Mutations in a nanobody designed against sporulation protein YabP

The target is sporulation protein YabP from a Clostridiales bacterium.

Target sequence: MNTENIKEHSISLKDRSKAALSGILSIDGFDENNIVMRTCNGGLTIQGSGLHIDRFDSVTGDMTISGTVDAIVYFEVRKSGKKTLFGGKRG

Starting nanobody (numbered sequentially, as is the target): QVQLVESGGGLVQAGGSLRLSCAASGITFRIIGVGWYRQAPGKERELVAGIDLRTGFIYYADSVKGRFTISRDNAKNTVYLQMNSLKPEDTAVYYCAARVYGGGYKIYWGQGTQVTVSS

Computed backbone of the complex, before any changes:
Amino acid sequence: MNTENIKEHSISLKDRSKAALSGILSIDGFDENNIVMRTCNGGLTIQGSGLHIDRFDSVTGDMTISGTVDAIVYFEVRKSGKKTLFGGKRG
Amino acid sequence: QVQLVESGGGLVQAGGSLRLSCAASGITFRIIGVGWYRQAPGKERELVAGIDLRTGFIYYADSVKGRFTISRDNAKNTVYLQMNSLKPEDTAVYYCAARVYGGGYKIYWGQGTQVTVSS
Repeated sequence: MNTENIKEHSISLKDRSKAALSGILSIDGFDENNIVMRTCNGGLTIQGSGLHIDRFDSVTGDMTISGTVDAIVYFEVRKSGKKTLFGGKRG
Repeated sequence: QVQLVESGGGLVQAGGSLRLSCAASGITFRIIGVGWYRQAPGKERELVAGIDLRTGFIYYADSVKGRFTISRDNAKNTVYLQMNSLKPEDTAVYYCAARVYGGGYKIYWGQGTQVTVSS
């Protein structure tokens, strides 16, 4: 059984200190100041201090982060051979 | 399109060890994440350990940290759960599940393998 028809990413942040996220595909890197991730809807960086990944279900894409959150930043994810912001239009 | 087969379950005395295997088969695909889950009678299924196969990030539930180790053998398309220092509380059906990329978000589940820890 799969949930293919639901392609959702969400983030819920409580008190700038506890974040619940969905739609997370992978964690590219992390430390106490930055958590860099791939989501089903683009790249995502959480910036702050004392950041910790409390839980990550790599199958369902659910994640919980704690710490002090200063910024939530989405970015373009470079794809192999695919067009991106700087890759130009399809011919 | 993907099949997952768990093996390695059984009956073991407290303090013992078991190694579970989750072998993937089917068409060529990109599995990006694998998780081990367990469900004891009367309880909800819980994530025990997971691995992000793209980056190697590993998660363990607090109840198993230091006792369980998830690992992989890419040549065999197999993920393992090494369970040491087993306790009666670890008694459950253990399932593996895999997340596969391709046209969105797909999850495949195994049929489960029983682990019983006797005192």

All structures and effects on binding are a model's predictions, presumably reasonable but not measured.

With R54→E and F57→E in the nanobody's CDR2, predicted binding comes out far weaker than for the starting design. Originally, binder R54 rests against target S26, and binder F57 sits among target I27, F30, I53 and F56. The variant cannot be placed reliably. A carboxylate would be costly to bury in that hydrophobic patch, although the charge reversal at binder position 54 may also contribute. The starting design remains the current lead.

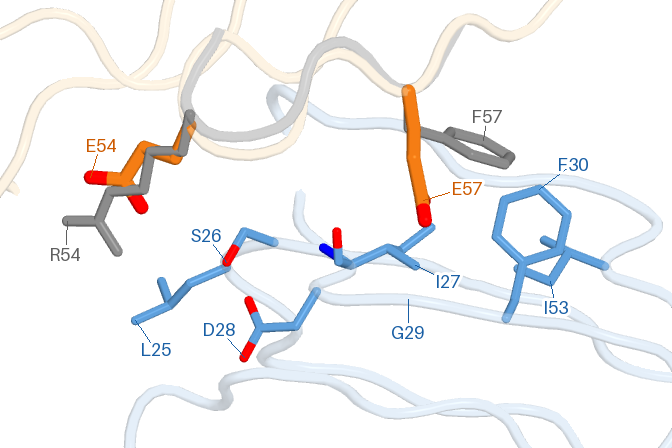
R54→E and F57→E laid onto the earlier pose near target S26, I27, F30 and I53, with old side chains gray, new ones orange and target residues blue. Throughout, dashed lines are the polar contacts of just the one model drawn; the text goes by what most predictions agree on, which may be fewer bonds.

With D52→Q, F57→Y, K106→T and I107→T, modelled binding weakens sharply. In the current lead, binder D52 touches target S26 and hydrogen-bonds to the backbone of target I27. In CDR3, K106 grazes target E4, and I107 lies against target V59 and T60. No dependable pose emerges. Glutamine removes a charge and threonine offers less nonpolar surface than isoleucine, but the four effects cannot be separated.

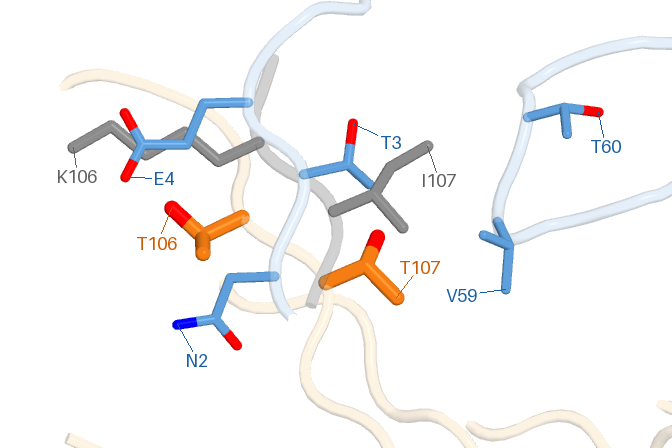
I107→T and K106→T beside target E4, V59 and T60.

After G102→L and I107→V, binding is predicted to be reduced. Binder position 102 makes no persistent contact as either glycine or leucine. Valine, one carbon smaller than isoleucine, keeps the contact with target V59 but loses T60, while binder L47 gains a contact with target R55. The shorter reach at position 107 is a plausible cause, though replacing a glycine could also restrict CDR3.

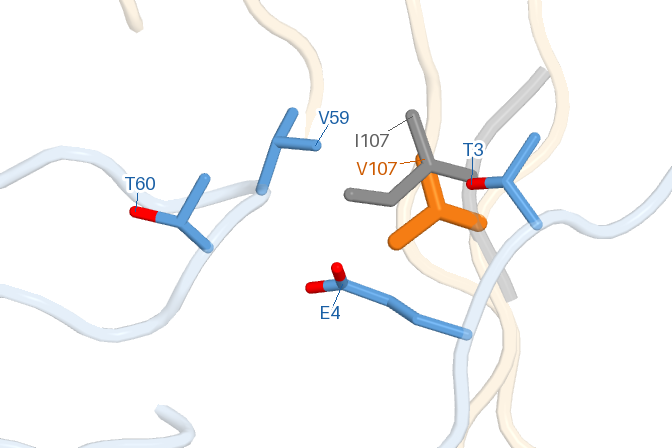
I107→V beside target T3, E4, V59 and T60.

The affinity of the I51→S, D52→N design is estimated to be lower than that of the current lead. The backbone hydrogen bond from binder position 51 to target S58 fades to a marginal contact. Binder N52 now bonds to S58 through its own backbone and meets target F56, but gives up target S26 and the I27 backbone. A neutral amide may hold this strand edge less well than a carboxylate.

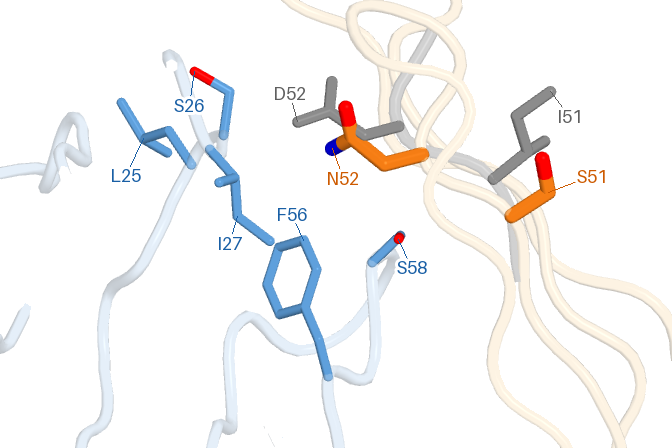
D52→N and I51→S near target S26, I27, F56 and S58.

The computed effect of F57→Y and K106→H is improved target engagement, and this design becomes the current lead. Tyrosine preserves the aromatic ring against target I27, F30, I53 and F56, and binder H106 brushes target T3 as well as E4. These small contact changes do not explain the gain or assign it to either mutation. They do suggest that tyrosine is accommodated, so its earlier poor showing probably reflects the accompanying mutations.

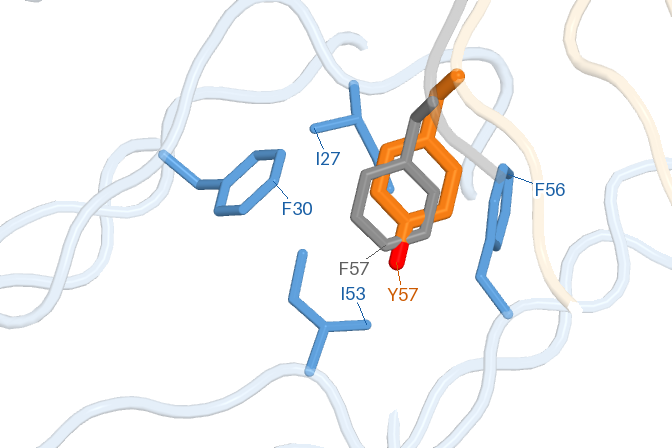
F57→Y among target I27, F30, I53 and F56.

The pair Y57→K and A98→V is predicted to be strongly affinity-reducing. The nanobody adopts a different pose, in which K57 has no lasting contact with the target and V98 lacks the alanine's light touch on target V59. Exchanging a ring for a flexible, charged chain probably removes the anchor in the hydrophobic patch.

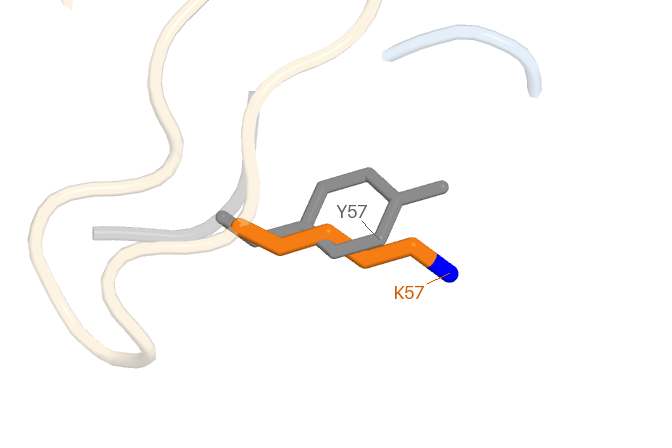
Y57→K, with the old binder laid onto the new pose and no target residue near enough to draw.

With I51→Y and Y57→R, computed binding comes out much weaker than for the current lead, and the pose is uncertain. Binder I51 bonds to target S58 through its backbone, which a bulkier side chain might displace. Arginine has a flat end group, but it would bring a charge to the nonpolar target residues around binder position 57, as glutamate and lysine would.

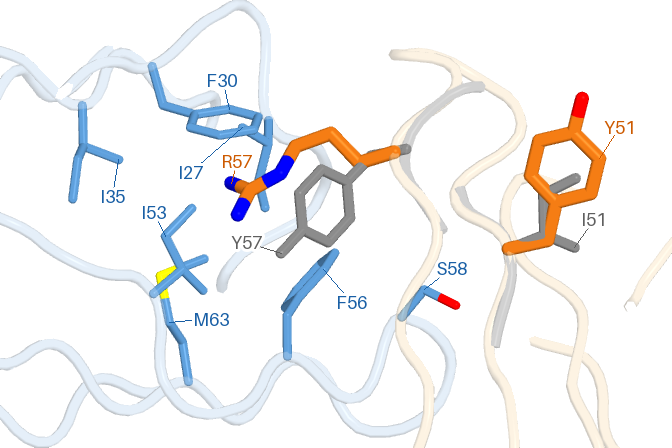
Y57→R and I51→Y laid onto the earlier pose near target I27, F30, I53, F56 and S58.

With G50→R and R99→H, binding is expected to weaken greatly. Binder G50 lies just within reach of target S58, while binder R99 hydrogen-bonds to the backbone of target I24 and runs alongside L25 and V59. The model finds no convincing complex. There may be no room for arginine at position 50, and histidine may be too short to reproduce the contacts of R99.

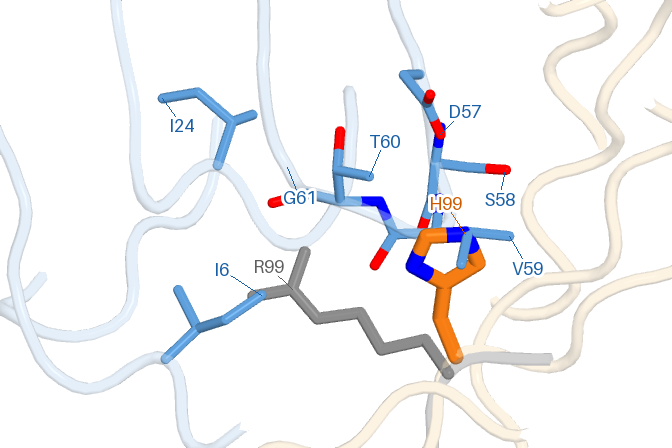
R99→H laid onto the earlier pose near target I6, I24, S58 and V59.

Predicted binding after R54→Q and I107→P is greatly reduced, with no trustworthy pose. In the current lead, binder R54 touches target S26, and binder I107 contacts target E4, I6, V59 and T60 while sharing a main-chain hydrogen bond with T3. Proline lacks an amide hydrogen and constrains the backbone, so it could disturb both pairing and packing. The glutamine's share is unknown.

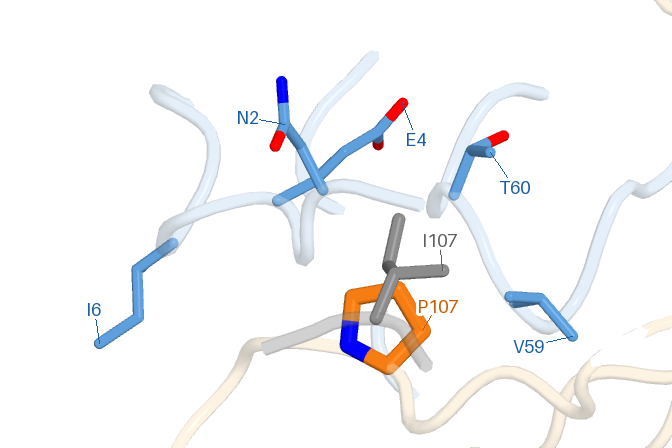
I107→P beside target E4, I6, V59 and T60.

The affinity of the design carrying I32→T, R54→I, T55→S and Y101→K is estimated to be higher than that of the current lead, which it replaces. Binder I54 still meets target S26, and binder S55 keeps the hydrogen bond to the target I27 backbone without threonine's packing. Binder T32 loses a faint contact with target L25, and position 101 has no steady partner before or after.

The pose also shifts. Binder D52 gains a hydrogen bond to target S26 and a contact with F56, and binder R99 reaches target I6. In exchange, binder A97 eases away from target V59, and the bonds from binder R99 and I107 to target I24 and T3, respectively, are lost. The benefit may come from this reseating, which cannot be traced to one mutation.

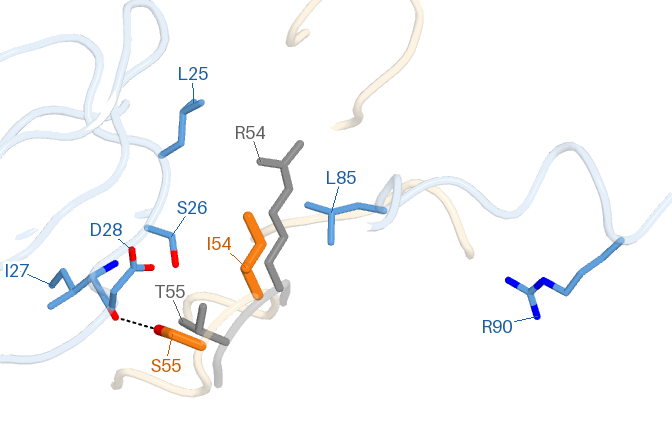
R54→I and T55→S near target L25, S26, I27 and D28.

The modelled effect of G33→Q, V34→Y, I51→N and Y59→M is a large loss of target engagement. Binder G33 and V34 skim target S58 and V59 in the current lead, the binder I51 backbone bonds to S58, and binder Y59 leans on target R55. The new arrangement is unresolved. Larger CDR1 residues may crowd the target loop or disturb the nanobody's fold, and methionine lacks a flat face to set against arginine.

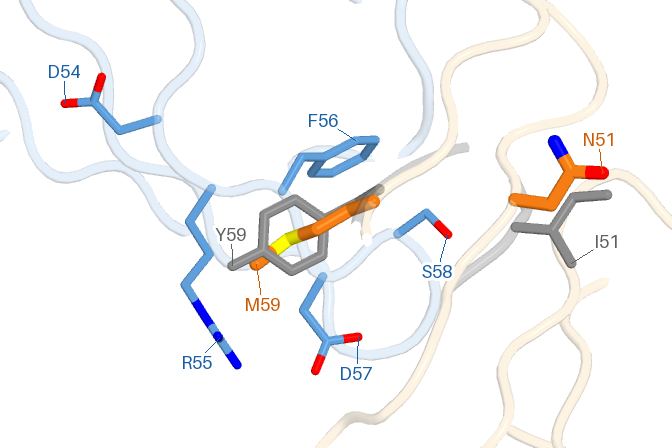
Y59→M and I51→N along target R55, F56, D57 and S58.

Together, I54→R, Y57→F, K101→Y and H106→K, all returns to starting residues, are predicted to be strongly affinity-reducing. Binder positions 54 and 57 keep their partners, but K106 only grazes target E4 and N5, whereas histidine hydrogen-bonds to N5. Binder D52 loses its bond to target S26, while binder A97 and R99 recover their earlier contacts with target V59 and I24. The lost hydrogen bonds may matter, and I32→T and T55→S alone appear insufficient to sustain the lead's advantage.

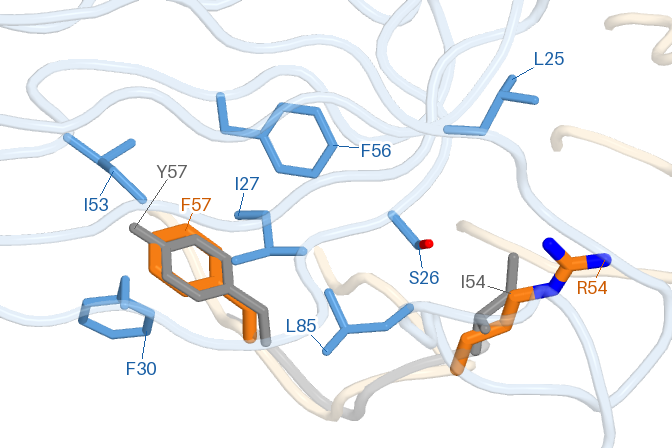
Y57→F and I54→R near target S26, I27, F30, I53 and F56.

With I54→T and I107→R, predicted binding comes out far below that of the current lead, without a reliable pose. Binder I54 adjoins target S26 in the lead, and binder I107 pairs with the target E4 backbone while nestling against E4, I6, V59 and T60. Despite the nearby glutamate, a long, charged arginine probably fits poorly between target I6 and V59. Threonine at position 54 may add to the loss.

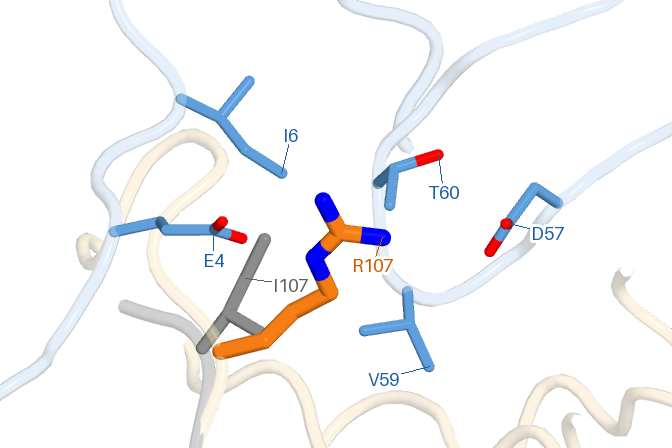
I107→R laid onto the earlier pose near target E4, I6, V59 and T60.

With Y57→S and A97→L, computed binding weakens severely, and no well-defined complex forms in the model. Serine is probably too small and polar to cover target I27, F30, I53 and F56, which suggests that avoiding charge there is not enough. Binder A97 only just reaches target V59, however, and leucine could also cause crowding.

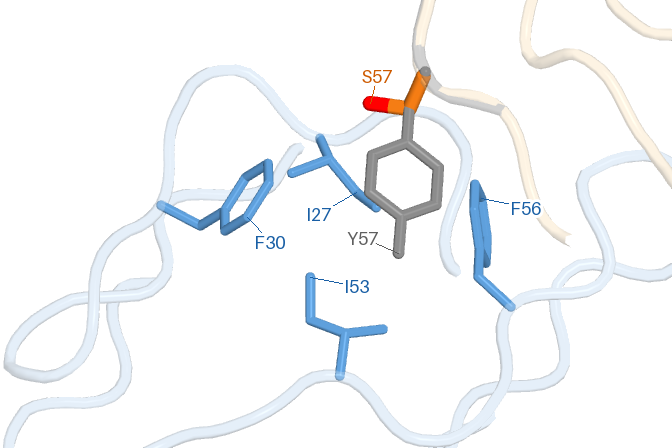
Y57→S laid onto the earlier pose among target I27, F30, I53 and F56.

After D52→E and I54→V, predicted binding is essentially unchanged, and the current lead is kept. Binder E52 loses the hydrogen bonds to target S26 and I27, but retains contact with S26 and F56 and extends to L25 and S58. Binder V54 no longer touches the target consistently. Broader packing by glutamate may offset these losses.

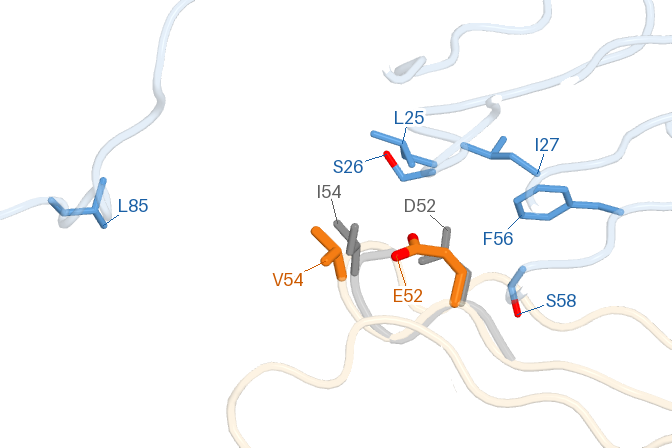
D52→E and I54→V near target L25, S26, I27, F56 and S58.

The affinity of the F29→Q, Y59→K, A97→L, A98→Y design is estimated to be far lower than that of the current lead. In the lead, binder F29 brushes target F86, G87 and G88, binder Y59 lies against target R55, and both alanines lightly touch target V59. The variant has no credible placement. Lysine could be repelled by R55, and the enlarged residues at 97 and 98 may not fit.

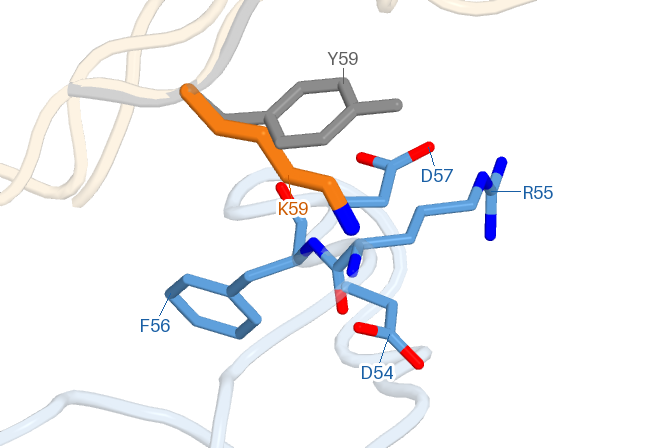
Y59→K laid onto the earlier pose near target D54, R55, F56 and D57.

The best design overall carries I32→T, R54→I, T55→S, F57→Y, Y101→K and K106→H. It is predicted to bind far better than the start, with a confidently modelled interface.

Final sequence: QVQLVESGGGLVQAGGSLRLSCAASGITFRITGVGWYRQAPGKERELVAGIDLISGYIYYADSVKGRFTISRDNAKNTVYLQMNSLKPEDTAVYYCAARVKGGGYHIYWGQGTQVTVSS

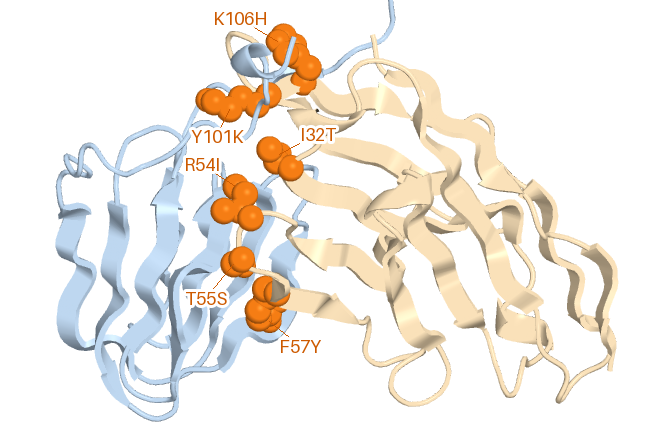
The final complex, with the target pale blue, the binder pale orange and side chains that differ from the start as orange spheres.

The predictions favor an aromatic residue at binder position 57, over target I27, F30, I53 and F56, and isoleucine at 107, against target I6 and V59 with its backbone paired to E4. Along target S26 and I27, they favor an acidic binder residue at 52, a branched aliphatic one at 54 and a small hydroxyl-bearing one at 55. The preferred binder also sets Y59 against target R55, R99 across target I6, L25 and V59, and H106 at target N5. Binder Y37 and L47 meet target D57, and binder Y105 pairs with the target I6 backbone, though these three are never varied.

Because every design combines mutations, each preference is an inference. The predictions argue against charged or small polar residues at binder position 57, against shorter, charged or proline residues at 107, and against added bulk at 33, 34, 50, 97 and 98, where the nanobody approaches target S58 and V59.